A phenylalanine on one strand of the target, a bacterial YheU family protein, lends its aromatic ring to the site where an antibody Fv is modelled. Around it lie smaller hydrophobic residues, an acidic loop and a helix. Every structure and binding effect described here is computed, and none is measured.

Target sequence: MSEIDARLIEVPFEQLTPEALQGVLEEYCTRGGYESEISLESRIAEIRRRLAAGQARLVFDPEEGLVNVVERRV

Starting Fv: VH: QVQLQESGPGLVAPSQSLSITCTVSGFSLKTKNFNWVRQPPGKGLEWLGMIAKEDITFYNSALKSRLSISKDNSKSQVFLKMNSLHTDDTARYYCARGRRVTLDYWGQGTTVTVSS VL: DIVLTQSPASLSASVGETVTITCRASGNIGIFLAWYQQKQGKSPQLLVYYTDNLEDGVPSRFSGSGSGTQYSLKINSLQPDDFGSYYCQHASVISTFGGGTKLEIK

In silico complex, binder last:
């Protein structure tokens, strides 16, 4: 299987509606406040590219109730 | 006391849309996930979808083009909308609270019949 | 999506017997298997979460087990109140239910 902790759930980002995926990425990028020289829009676009390229994946943490972006290791 | 109560139209014509409301009491909608599950007469359970506490939605892959789940935290309500109804959509529709993705509290369900 | 196959589809047993219901997944689902009981005319109730953890208030004669793609619910010393339908669930963000097992009094 993957490098994902057995307590986490992979979220197939392709099965999310466009609105749901956008909401996930906005929440992830702004969790705890967002202060960066890179715009929120540019940060989200990079994550979308990495997801599409198979370089990242979404995981749901049932204990936190949150979705995180994690890197796919080789 | 945790309660979930479904309210729906009862009888709906084919090709129309179904709207069901789940009214919640005894806890805040913001703290839990909510799921919709249906059960056709004499048959098993079918999971329809979930709305997570950050408004992220997940849907049954076979039905996602026809489904929409939303909520209104100020009214303590969760909503299910299903378009393009067919007679096969006749079922008892449940809302259920999610805890760690399992469904620990269920409403009593509301029956929806799709018939001409 | 994961498909869950429950066996048997129906089962007759007497009070006091021990029964086992199985749930086979089409792929590895890890710990994310739950069991529900539904009595005639009632809503489902959660029995087991994360494969083998009993929900509060569930009698200890119920137990869950399994890993990978094979899971079981065991009911020791059946009581009259245990008759009804049982469903397994791949409890995930995209969930599925098994087809159910109806447990009837012999």
């Amino acid at each position: 299987m993957s490098e994902i902790d057995a307590r986490l759930i992979e979220v197939p980002f392709e099965q999310l509606t466009p609105e749901a995926l956008q909401g996930v990425l906005e929440e992830y990028c702004t969790r705890g406040g967002y202060e960066s020289e890179i715009s929120l829009e540019s940060r989200i676009a990079e994550i979308r590219r990495r997801l599409a390229a198979g370089q990242a994946r979404l995981v749901f943490d049932p204990e936190e109730g949150l979705v995180n972006v994690v890197e796919r290791r080789v | 006391q945790v309660q979930l109560q479904e309210s729906g139209p009862g009888l709906v014509a084919p090709s129309q849309s179904l709207s069901i409301t789940c009214t919640v009491s005894g806890f805040s909608l913001k703290t839990k996930n909510f799921n919709w599950v249906r059960q056709p007469p004499g048959k098993g359970l079918e999971w329809l979808g979930m709305i997570a506490k950050e408004d992220i939605t997940f849907y049954n892959s076979a039905l996602k083009s026809r489904l929409s789940i939303s909520k209104d935290n100020s009214k303590s309500q969760v909503f299910l909308k299903m378009n393009s109804l067919h007679t096969d959509d006749t079922a008892r529709y449940y809302c259920a609270r999610g805890r760690r993705v399992t469904l620990d509290y269920w409403g009593q369900g509301t029956t929806v019949t799709v018939s001409s | 999506d994961i498909v869950l196959t429950q066996s048997p589809a129906s089962l007759s047993a007497s009070v006091g017997e021990t029964v086992t219901i199985t749930c086979r997944a089409s792929g590895n689902i890890g710990i994310f298997l739950a069991w529900y009981q539904q009595k005639q005319g009632k809503s489902p109730q959660l029995l087991v979460y994360y494969t083998d953890n009993l929900e509060d208030g569930v009698p200890s004669r119920f137990s869950g087990s399994g890993s990978g793609t094979q899971y079981s619910l065991k009911i020791n010393s059946l009581q009259p109140d245990d008759f009804g339908s049982y469903y397994c669930q791949h409890a995930s963000v995209i969930s599925t239910f098994g087809g159910g097992t109806k447990l009837e009094i012999k």

H: and L: mark the binder's heavy and light chains, and unprefixed residues, such as that phenylalanine, Phe60, are the target's. Numbering is sequential along each chain. The baseline is the best design so far.

## Trial 1: H:54 and H:57

With H:Glu54 to Arg and H:Thr57 to Glu, does the binder become less sticky? Prediction: yes, less sticky.

In CDR-H2, H:Glu54 lies against the helix residue Glu27. Arginine turns this into a salt bridge and reaches Gly65 and Leu66. H:Glu57, like the threonine, only grazes Leu16 and Ala20. Meanwhile, H:Lys53 shifts its hydrogen bond from the backbone of Glu64 to that of Glu63. The new charge beside Leu16 and Ala20 may be costly, but neither replacement is isolated.

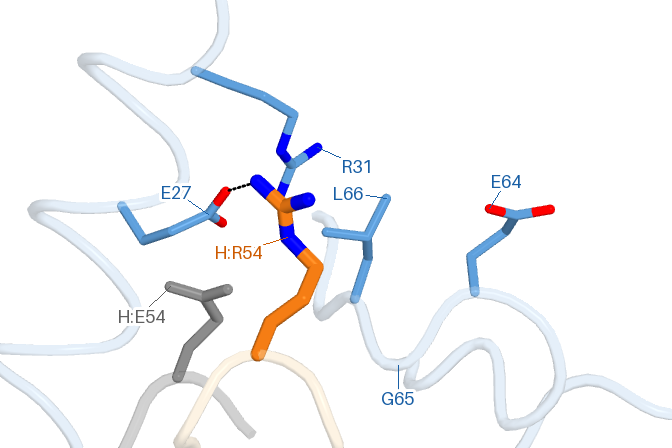
H:Glu54 to Arg near Glu27, Gly65 and Leu66, with the old side chain gray, the new one orange and target residues blue. The close-ups each come from a single predicted structure, whose polar contacts are dashed; only those that persist from model to model count as bonds in the text.

## Trial 2: H:53

Is H:Lys53 to Arg an improvement over the baseline? Prediction: yes, an improvement.

Both side chains hydrogen-bond to the backbone of Glu64 and touch Gly65, but arginine also reaches Leu66. Its broad, flat tip plausibly covers more surface while keeping a positive charge by the acidic loop. This variant becomes the baseline.

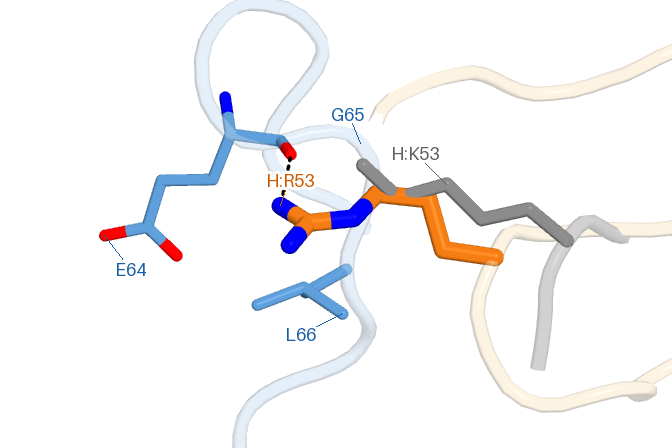
H:Lys53 to Arg with Glu64, Gly65 and Leu66.

## Trial 3: H:32 and H:33

Do H:Lys32 to Tyr and H:Asn33 to Val help or hurt? Prediction: neither.

In CDR-H1, neither residue at H:32 holds a lasting contact. H:Val33 rests against Phe60 and Gly65, which the asparagine only brushes, yet the closer fit brings no evident gain. The baseline stays.

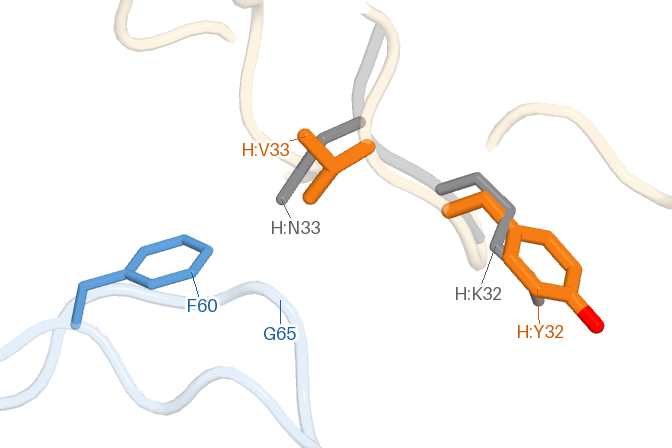
H:Asn33 to Val and H:Lys32 to Tyr, with Phe60 and Gly65.

## Trial 4: H:52 and L:32

How does a variant with H:Ala52 to Glu and L:Phe32 to Tyr rank against the baseline? Prediction: far below it.

In the baseline, H:Ala52 has no regular partner, while L:Phe32 in CDR-L1 lies against Arg7, Ile9 and Pro62. The variant cannot be placed reliably. Either an acid near the acidic loop or a hydroxyl on a closely fitted ring could be responsible.

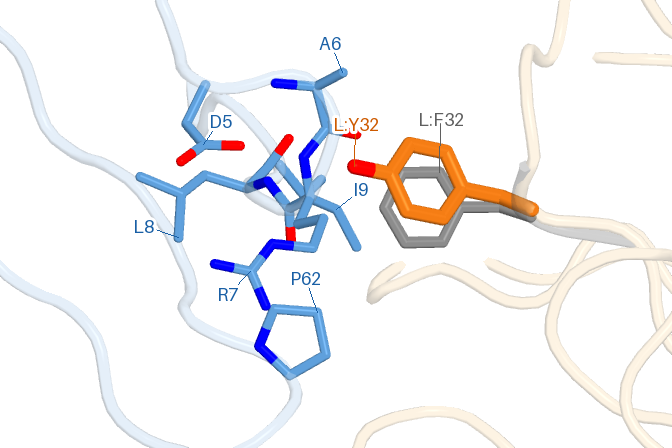
L:Phe32 to Tyr laid onto the earlier pose, near Arg7, Ile9 and Pro62.

## Trial 5: H:54 and L:50

Might H:Glu54 to Tyr with L:Tyr50 to Phe bind more poorly? Prediction: yes, much more poorly.

H:Tyr54 keeps the contacts with Glu27 and Leu66 and removes a like-charge pairing. In CDR-L2, L:Phe50 touches Arg7 but lacks the hydroxyl with which tyrosine hydrogen-bonds to Glu63. That lost bond is a reasonable suspect, though the bulkier H:54 may contribute.

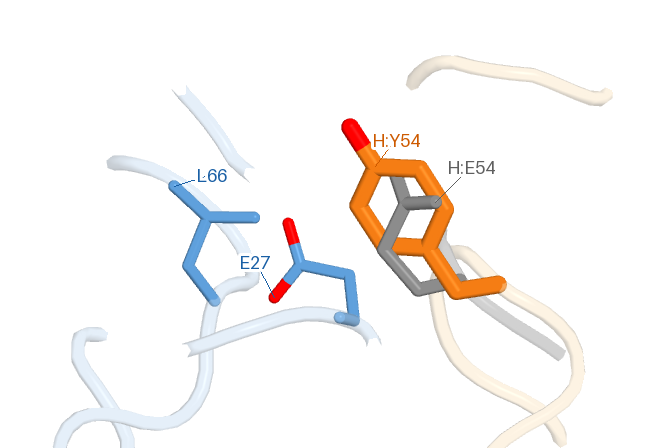
H:Glu54 to Tyr with Glu27 and Leu66.

## Trial 6: H:32

Does H:Lys32 to Tyr alone give the target a stronger partner? Prediction: no, an equivalent one.

Neither side chain engages the target consistently. Read alongside trial 3, this suggests that H:Val33 is also roughly neutral. The baseline keeps its lysine.

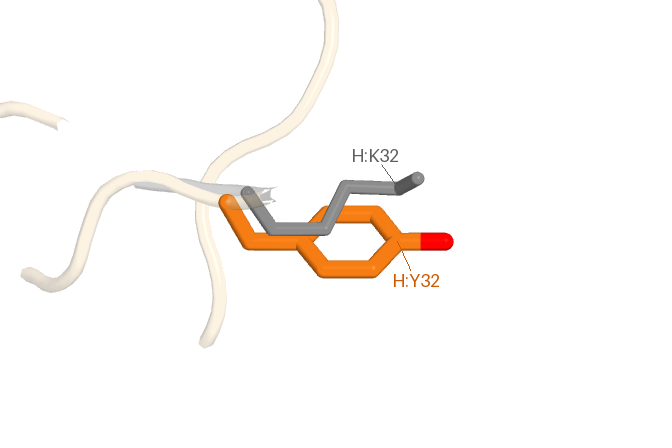
H:Lys32 to Tyr, with no target residue near enough to draw.

## Trial 7: L:31 and L:32

With L:Ile31 to Leu and L:Phe32 to Ile, does the binder lose its grip? Prediction: yes, it is far less sticky.

The baseline pair both touch Arg7, and the ring extends to Ile9 and Pro62. The variant's position on the target is uncertain. Both replacements stay hydrophobic, so shape probably matters here.

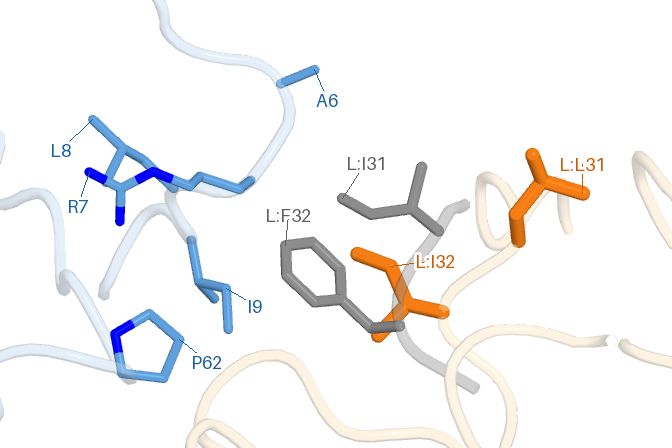
L:Phe32 to Ile and L:Ile31 to Leu, near Arg7, Ile9 and Pro62.

## Trial 8: H:100 and L:92

Is H:Arg100 to Leu with L:Ser92 to Val an improvement? Prediction: no, a large step backward.

H:Arg100 in CDR-H3 forms a salt bridge with Glu63, while L:Ser92 in CDR-L3 just skims Ile9. No dependable arrangement emerges for the variant. Leucine cannot pair with a carboxylate, a likely cost, although the valine's share is unknown.

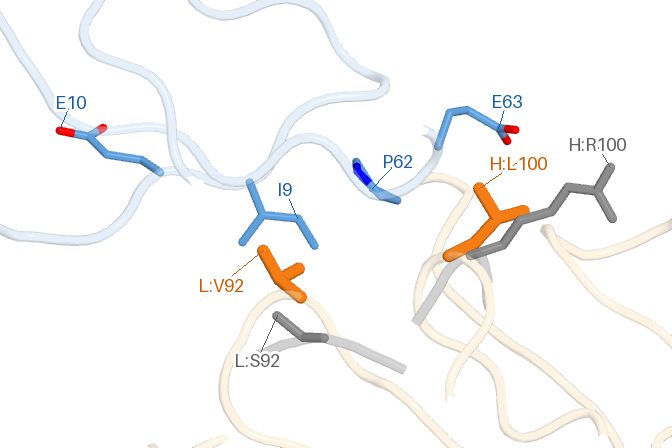
H:Arg100 to Leu and L:Ser92 to Val laid onto the earlier pose, near Ile9, Pro62 and Glu63.

## Trial 9: H:52 and H:54

Do H:Ala52 to Thr and H:Glu54 to Arg help or hurt? Prediction: they help.

H:Thr52 lightly touches Phe60 and Gly65, where alanine has no settled contact. H:Arg54 keeps the contact with Leu66 and replaces repulsion from Glu27 with a salt bridge. Charge matching is an attractive explanation, but the same arginine appears in the weaker variant of trial 1, so the accompanying residues evidently matter. Both replacements enter the baseline.

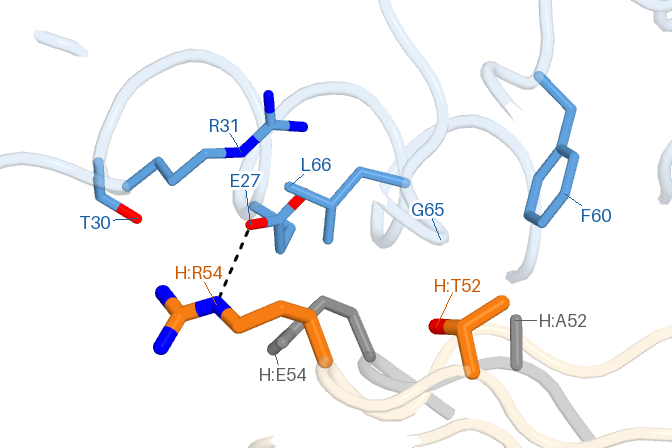
H:Glu54 to Arg and H:Ala52 to Thr, with Glu27, Phe60, Gly65 and Leu66.

## Trial 10: H:100

Where does H:Arg100 to His rank against the baseline? Prediction: far below it.

Histidine touches Pro62 and hydrogen-bonds to Glu63, but the salt bridge disappears, as does the bond from L:Tyr50 to Glu63. This single replacement suggests that a shorter, mostly uncharged side chain cannot stand in for arginine.

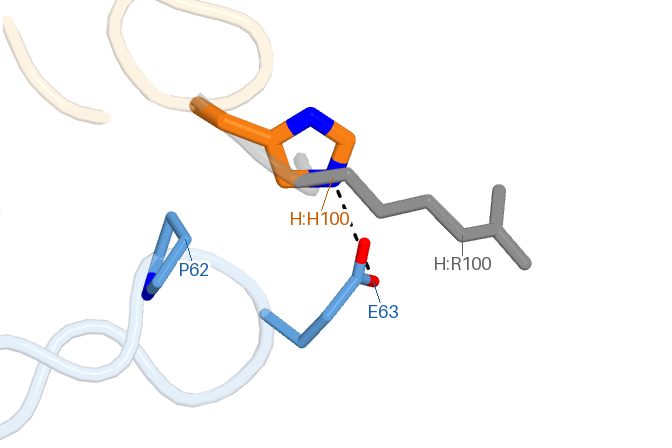
H:Arg100 to His with Pro62 and Glu63.

## Trial 11: H:53 and H:58

Should we expect poorer binding from H:Arg53 to Ile with H:Phe58 to Leu? Prediction: yes, far poorer.

In the baseline, H:Arg53 bonds to the backbone of Glu64 and meets Leu66, while H:Phe58 covers Val11 and Val67. The variant has no trustworthy placement. Isoleucine's side chain cannot donate a hydrogen bond and leucine offers less surface than the ring, so either could matter.

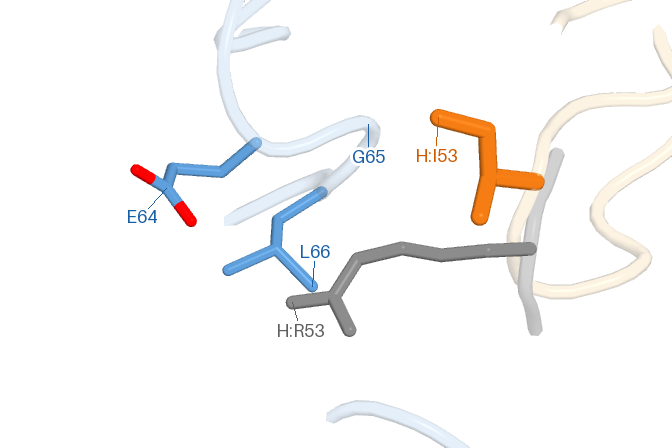
H:Arg53 to Ile near Glu64, Gly65 and Leu66.

## Trial 12: L:32

Does L:Phe32 to Met make a stronger partner for the target? Prediction: no, a much weaker one.

Methionine retains Ile9 but loses Arg7 and Pro62. The binder shifts, gaining hydrogen bonds to the backbone of Pro62 and Gly65 while H:Arg54 loses its salt bridge with Glu27. The rigid ring seems to help position the whole Fv.

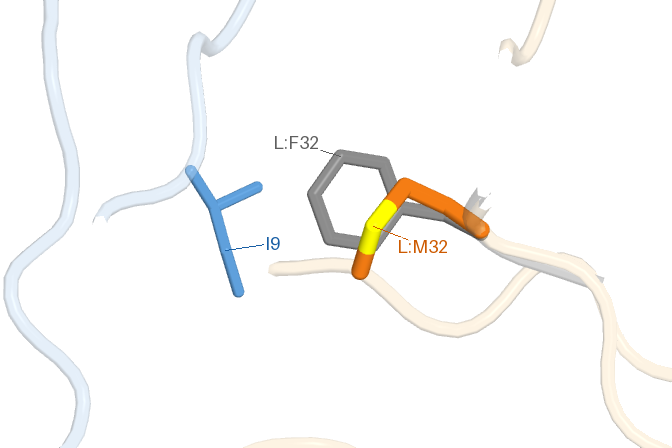
L:Phe32 to Met beside Ile9, with the old binder laid onto the new pose.

## Trial 13: H:33 and H:58

With H:Asn33 to Tyr and H:Phe58 to Ser, is the binder less sticky? Prediction: yes, much less.

In the current baseline, H:Asn33 hydrogen-bonds to the backbone of Gly65. Tyrosine bonds to that of Pro62 instead and leans on Phe60 and Gly65. H:Ser58 gives up Val11 and Val67. Uncovering those valines may outweigh the new contacts, though the tyrosine could carry its own cost.

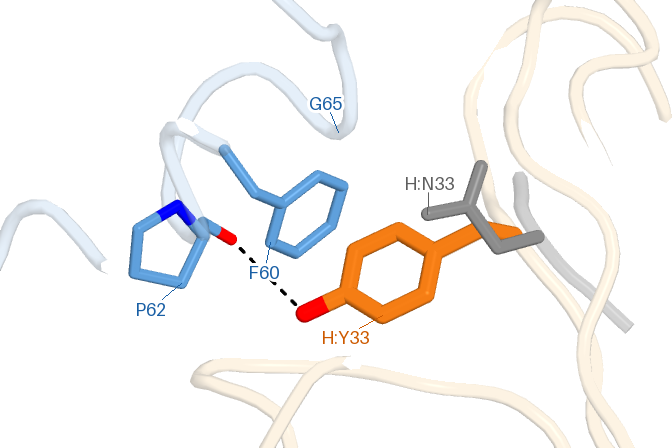
H:Asn33 to Tyr with Phe60, Pro62 and Gly65.

## Trial 14: H:100 and L:93

Does H:Arg100 to Asn with L:Val93 to Leu improve on the baseline? Prediction: no, it falls well behind.

Asparagine lacks the charge for the Glu63 salt bridge, and leucine might crowd Ile9 and Phe60, where L:Val93 fits. The complex is too uncertain to confirm either idea, although the first agrees with trial 10.

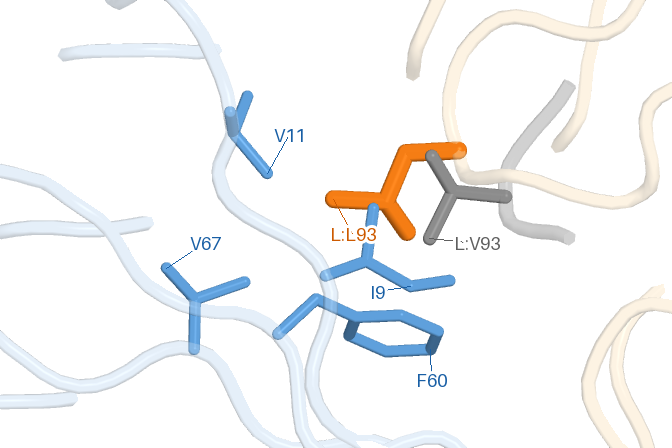
L:Val93 to Leu near Ile9, Val11, Phe60 and Val67.

## Trial 15: H:52 and L:92

Do H:Thr52 to Asp and L:Ser92 to Thr help or hurt? Prediction: they hurt greatly.

H:Asp52 grazes Gly65 and Leu66 rather than Phe60 and Gly65, while L:Thr92 sits more firmly against Ile9. These small contact changes do not explain the drop. An acid at H:52, also present in trial 4, may be unwelcome, but neither trial isolates it.

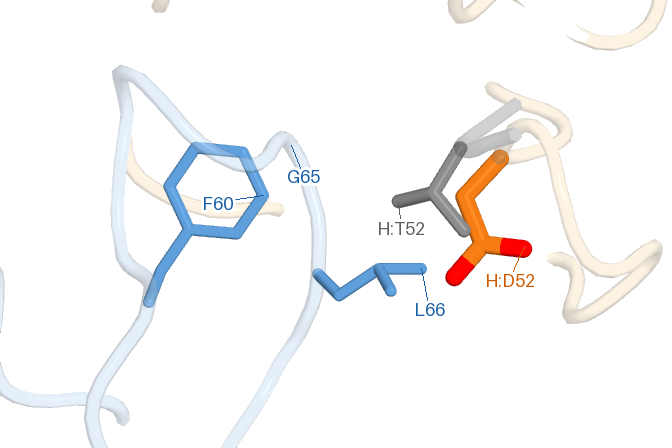
H:Thr52 to Asp near Phe60, Gly65 and Leu66.

## What does this target want?

The best design comes from trial 9 and carries H:Ala52 to Thr, H:Lys53 to Arg and H:Glu54 to Arg. It is predicted to bind far better than the start, with moderate confidence in its interface.

Final Fv: VH: QVQLQESGPGLVAPSQSLSITCTVSGFSLKTKNFNWVRQPPGKGLEWLGMITRRDITFYNSALKSRLSISKDNSKSQVFLKMNSLHTDDTARYYCARGRRVTLDYWGQGTTVTVSS VL: DIVLTQSPASLSASVGETVTITCRASGNIGIFLAWYQQKQGKSPQLLVYYTDNLEDGVPSRFSGSGSGTQYSLKINSLQPDDFGSYYCQHASVISTFGGGTKLEIK

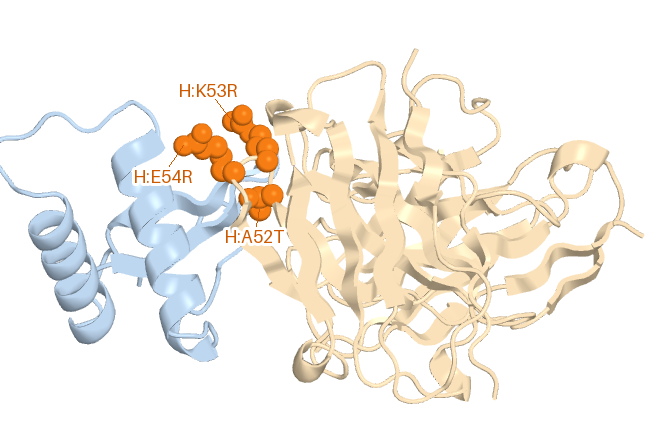
The final complex, with the target pale blue, the binder pale orange and side chains that differ from the start as orange spheres.

The predictions favor arginine at H:100 for Glu63 and at H:53 for the Glu64 backbone and Leu66, each supported by a single replacement. They also favor H:Arg54 facing Glu27, in company with H:Thr52. In the model, L:Tyr50 and H:Asn33 add hydrogen bonds to Glu63 and the Gly65 backbone.

For the hydrophobic surface, the predictions favor phenylalanine at L:32, spanning Arg7, Ile9 and Pro62. With less direct evidence, they favor keeping H:Phe58 over Val11 and Val67, and L:Val93 beside H:Val101 against Ile9 and Phe60.

The clearest things to avoid are losing the charge at H:100 and losing the ring at L:32. Acids at H:52 or H:57 and removal of the L:Tyr50 hydroxyl also look unfavorable, though each appears only in paired replacements.